# Mutating a minibinder against a RelE/StbE family toxin

The target is an addiction module toxin of the RelE/StbE family, from Nostocales.

Target sequence: MSYKVEILKGALKQLKKLPSELQERIQVKIDDLAIEPRPNGVKKLKGKENTYRIRVSDYRVIYDIFDDNLVVSVVEVGHRGKIYKDES

Starting minibinder: QESLFYSLERTRRRAEAAARRLEAEGKTRPARLARLAVEAVEEGKLDLMQARAFISLMARASPEKQEEYTRRLEAMVQ

Folding the sequences together gives this model.
Amino acid sequence: MSYKVEILKGALKQLKKLPSELQERIQVKIDDLAIEPRPNGVKKLKGKENTYRIRVSDYRVIYDIFDDNLVVSVVEVGHRGKIYKDES
Amino acid sequence: QESLFYSLERTRRRAEAAARRLEAEGKTRPARLARLAVEAVEEGKLDLMQARAFISLMARASPEKQEEYTRRLEAMVQ
């Protein structure tokens, strides 16, 4: 069983602003979500029904999981120190 | 979905690197399957994102999860 992973326009813009090495590292973790949508270290965001966060270096990747349709939608890629501290 | 990093050739390089690392650790079966994942894409048995995910996960996971991913990939490529 695998998920279809999509990157929404806003997240794609954020990803493309990063240095190419970091883009590749983040893309690898996004690809992994197709096979493992809830990897070790994932955090489910409070106040959201199906939104999760993983960390890659100083960045976070925020995504929604739609288990009924087997879809993962990446909604945000951002620097964790610039937006908000996560409750880890 | 279009990605800057989607290409069969890039995936083949990742598979070879993962396989060599796994072989150095004595993990012959997952190493062989990492290489076969690329051929499975060419044969239509696996899509490119699935192959990239399996290759990455098999090379990086804890031994228990690595065995799970290896079994799942083997079932898809037979």

All structures and binding effects described here are computed predictions, not laboratory measurements.

## The binder's fourth helix and its surroundings

The first trial is S56V, replacing a binder serine that hydrogen-bonds to target D32. This mutation is predicted to worsen binding. The variant has no reliable pose on the target, but a likely cause is that valine lacks the hydroxyl needed to bond with aspartate.

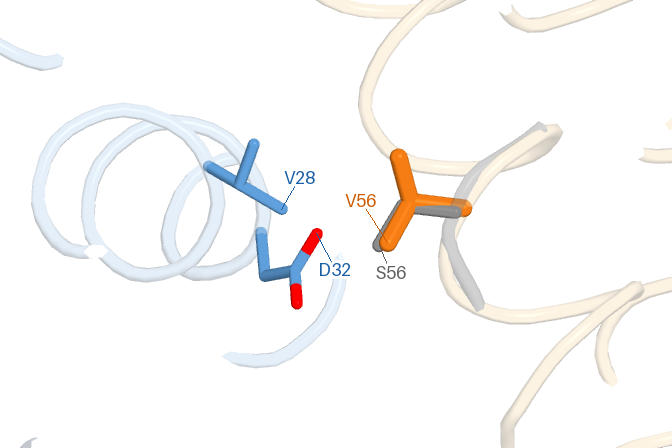
S56V overlaid on the parent's pose near target V28 and D32, with the old side chain gray, the new one orange and target residues blue. Each close-up shows one of several predicted models, with close polar atoms joined by dashes; the text follows the consensus of the predictions, so the two can differ.

Next come Q1S, Q50I and Y69V. Binder Q1 has no stable contact, Q50 hydrogen-bonds to target S2, and Y69 rests against target I35. The variant is modelled to bind worse, and its placement is uncertain. Losing a hydrogen bond or an aromatic ring could each contribute.

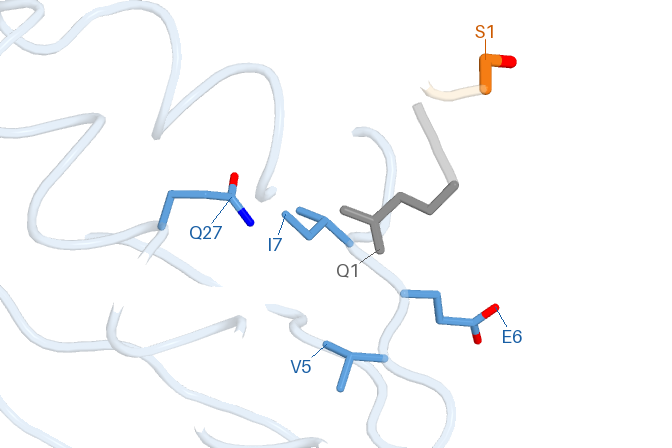
Q1S overlaid on the parent's pose, near target V5, E6, I7 and Q27.

Binder R52 forms a salt bridge with target D31. With R52H, the binder is expected to bind less tightly. No dependable pose emerges, though histidine, shorter and mostly neutral, is probably a poor partner for that aspartate.

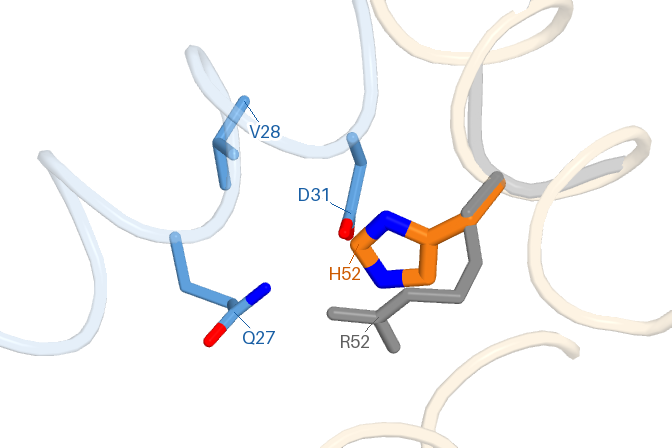
R52H overlaid on the parent's pose, near target Q27, V28 and D31.

A53Y changes an alanine lying against target D32 and I35. Predicted affinity is lower than for the parent sequence. The new contacts are unresolved, but a tyrosine ring may not fit where a methyl group already reaches the target.

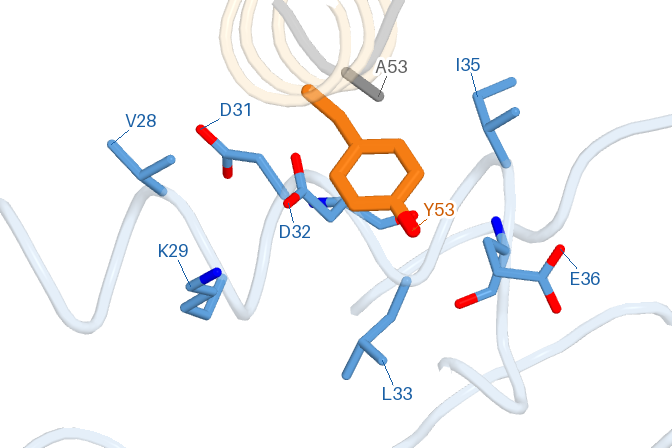
A53Y overlaid on the parent's pose, with target residues including D31, D32 and I35.

Binder F54 also leans on target I35. With F54Y, the binder may well bind less avidly, according to the prediction. Its position is unclear; the added hydroxyl might be costly to bury beside a nonpolar side chain.

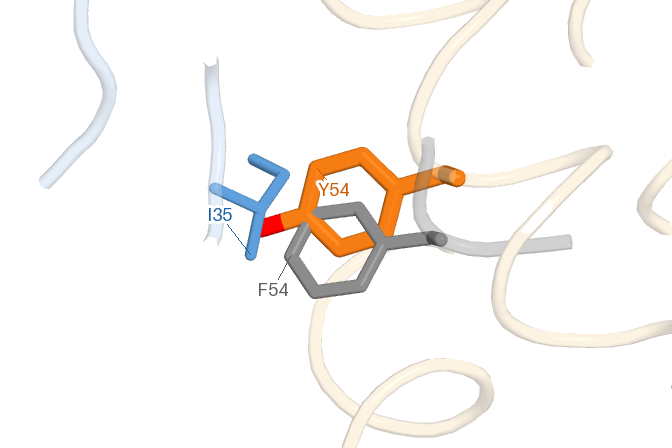
F54Y beside target I35.

R14L, R52E and A53I arrive together. The two arginines pair with target E24 and D31 respectively, while A53 touches target D32 and I35. Once these mutations are in, computed affinity falls, with no settled pose. Lost salt bridges, repulsion between acids and crowding at position 53 are all plausible causes.

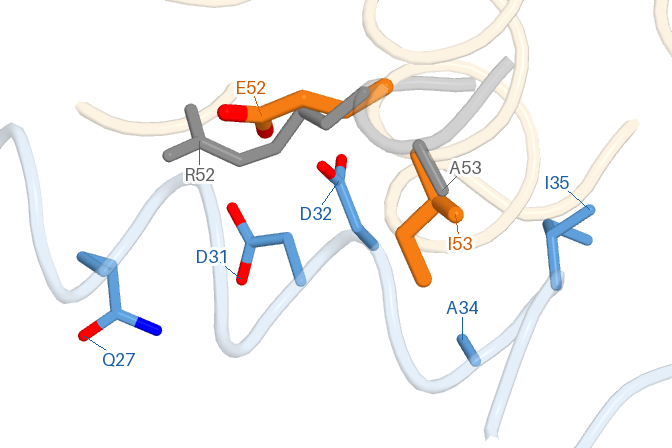
A53I and R52E overlaid on the parent's pose, with target residues including D31, D32 and I35.

Consider F5E, R52T and L57R. Binder F5 touches target Q27, R52 pairs with target D31, and L57 covers target D32 and I35. The combination is predicted to weaken binding and cannot be placed reliably. It may suffer from putting charges at two packing positions, removing a salt bridge, or both.

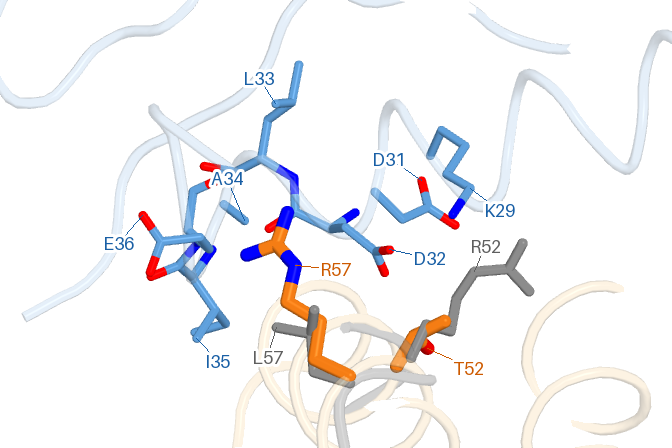
L57R and R52T overlaid on the parent's pose, with target residues including D31, D32 and I35.

Q1N and R14Y alter the binder's unengaged first residue and its partner for target E24. This variant binds worse in the prediction. Its contacts are uncertain, and although the lost positive charge is a reasonable suspect, neither mutation is tested alone.

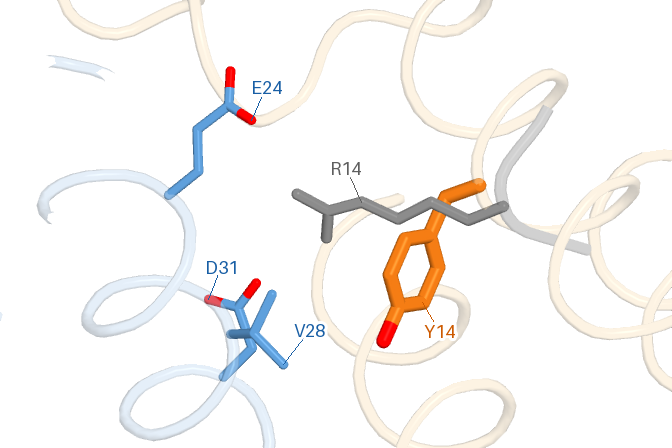
R14Y near target E24, V28 and D31.

S56F, L57A and K65G replace, respectively, a hydrogen-bond partner of target D32, a leucine against target D32 and I35, and a lysine paired with target E36. The binder is expected to hold less tightly. There is no trustworthy pose, but all three interactions could be weakened or lost.

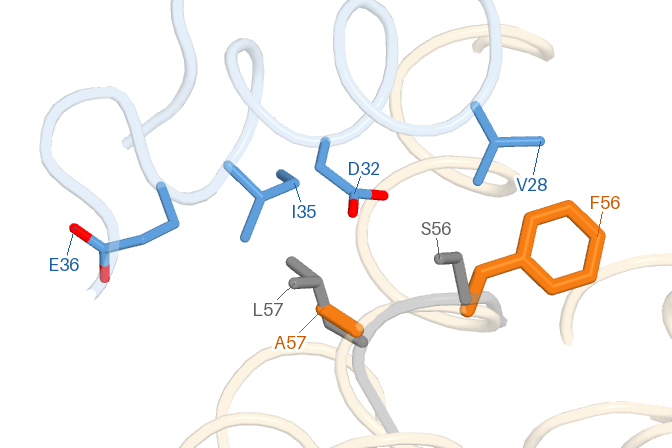
L57A and S56F overlaid on the parent's pose, near target V28, D32, I35 and E36.

## The binder's third helix

The parent sequence is still the starting design. A40G changes an alanine with no lasting target contact. Predicted affinity is higher, and the variant becomes the parent sequence. Glycine makes no lasting contact either, so contacts at this position do not explain the gain.

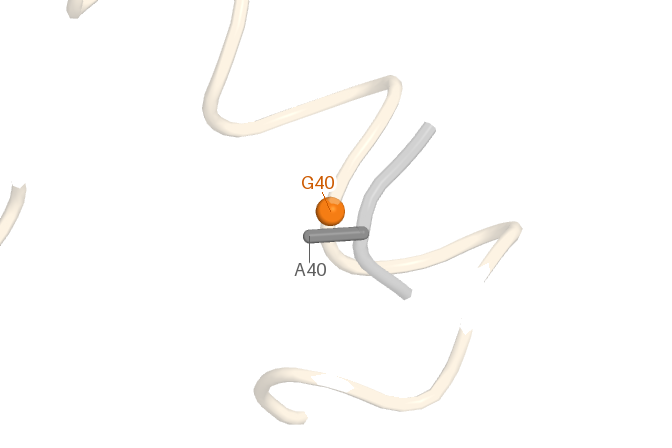
A40G, with no target residue close enough to draw.

## Opposite target D31 and D32

R52H returns alongside R60K. In this parent, binder R52 pairs with target D31, while R60 pairs with target D32 and lies near the target's positively charged K29. Modelling suggests the variant binds far less avidly, without a clear pose. Histidine may again forfeit a salt bridge, and the shorter lysine might miss its partner.

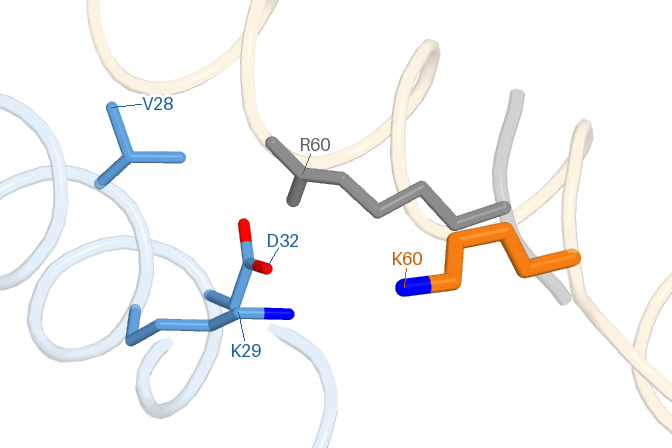
R60K near target V28, K29 and D32.

The next trial combines R52H and R60K with M49S, changing both arginines and a methionine nestled against target V5, D31 and A34. Once all three are in, expected affinity is far lower. The geometry is uncertain. Serine probably gives up nonpolar packing, but the other two mutations fare badly without it, so its share is unknown.

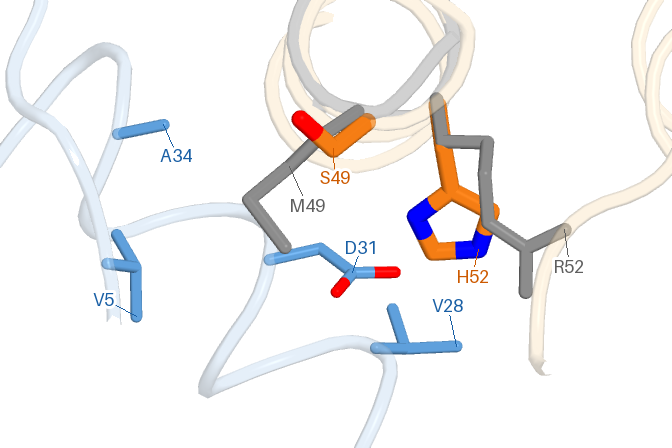
M49S and R52H overlaid on the parent's pose, near target V5, V28, D31 and A34.

Consider E2L with A53G. Binder E2 has no regular partner on the target, and A53 sits against target D32 and I35. The pair is predicted to improve binding greatly, and both mutations join the parent sequence.

Binder L2 remains unengaged, while G53 only grazes target D31, D32 and I35. Elsewhere, binder D47 gains a salt bridge to target K4, Q50 hydrogen-bonds to the backbone of target Y3, and M76 meets target S2. Binder R14 loses target E24, and M49 loses target D31 and A34. Removing a methyl group may let the helix settle differently, consistent with the poorer results for variants carrying tyrosine or isoleucine here. Still, E2L could share the credit.

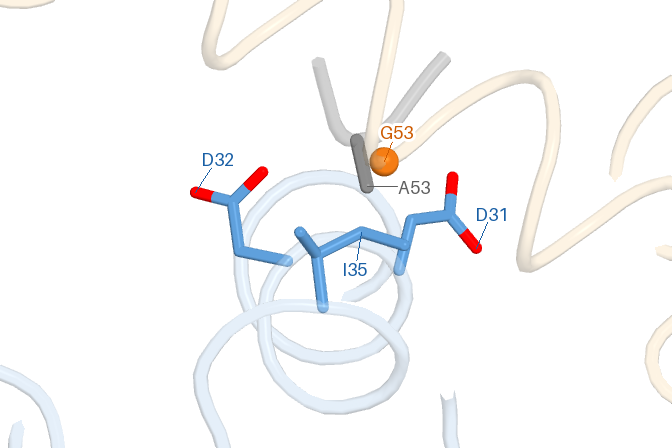
A53G beside target D31, D32 and I35.

## The binder's fifth helix and the loop before it

A61G and S62P change two loop residues with no persistent target contacts. The variant is modelled to bind far worse and is set aside. Binder G61 stays unengaged, P62 brushes target N40, and M49 regains target D31. Target E36 loses a hydrogen bond from binder Y69, but also an unfavorable neighbor in binder E68. These mixed changes do not readily explain so large a drop.

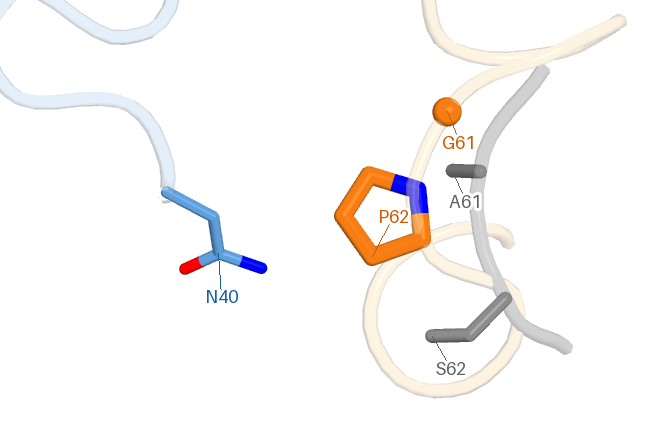
S62P and A61G near target N40, with the parent binder overlaid on the new pose.

A61G and S62P are then tried with M76V, which replaces the fifth-helix methionine touching target S2. With these three, the binder is expected to bind more tightly than the parent sequence, and all are kept.

Binder V76 has no stable target contact, and P62 again skims target N40. The same two interactions with target E36 disappear, as does the salt bridge from binder R60 to target D32. Only M76V separates this variant from the previous one, so it accounts for the reversal in this loop background. The contacts do not show why; perhaps a shorter side chain lets the helix sit more comfortably.

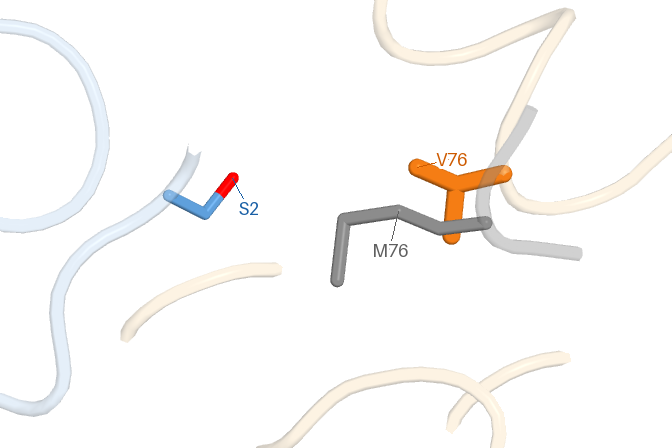
M76V near target S2.

## The binder's second and fourth helices

Consider R10Y with L57V. Binder R10, in the second helix, has no lasting target contact, while L57, in the fourth, rests against target D32 and I35. Predicted affinity is far lower, so the parent sequence stays as it is. The variant cannot be placed with confidence. The shorter valine may lose leucine's packing and is generally less suited to a helix, though R10Y could also contribute.

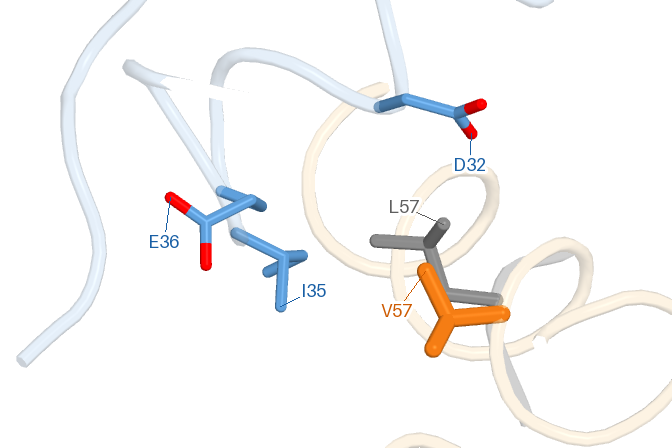
L57V overlaid on the parent's pose, near target D32, I35 and E36.

## The whole interface

The best design carries E2L, A40G, A53G, A61G, S62P and M76V. It is predicted to bind far better than the starting design, with a confidently modelled interface.

Final sequence: QLSLFYSLERTRRRAEAAARRLEAEGKTRPARLARLAVEGVEEGKLDLMQARGFISLMARGPPEKQEEYTRRLEAVVQ

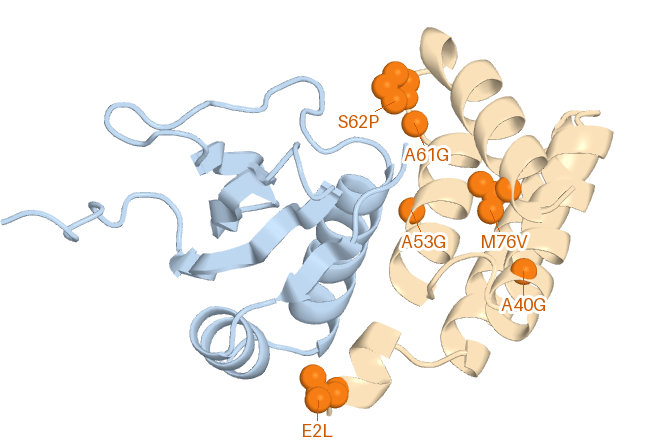
The final complex, with the target pale blue, the binder pale orange and side chains that differ from the start as orange spheres.

## What this target wants from a binder

The predictions favor complementary partners for the target's acidic residues. In the final design, binder R14 and R52 form salt bridges with target D31, S56 offers a hydroxyl to target D32, and K65 pairs with target E36.

Nonpolar packing accompanies these pairs. Binder F54, L57 and Y69 surround target I35, M49 lies against target V5, I7 and D31, and F5 meets target L12 and L15. Near the target's N-terminus, binder D47 pairs with target K4 and Q50 bonds to the backbone of target Y3, while binder R72 reaches the backbones of target M1 and I35. Many of these roles rest on the modelled structure or on combined mutations.

Single mutations give the clearest advice, with predictions favoring arginine at binder position 52, phenylalanine at 54, serine at 56 and glycine at 40. The predictions also favor a tiny residue at 53, and valine over methionine at 76 when the loop carries G61 and P62. They disfavor bulk at 53, an added hydroxyl at 54, and taking polar partners away from target D31 and D32.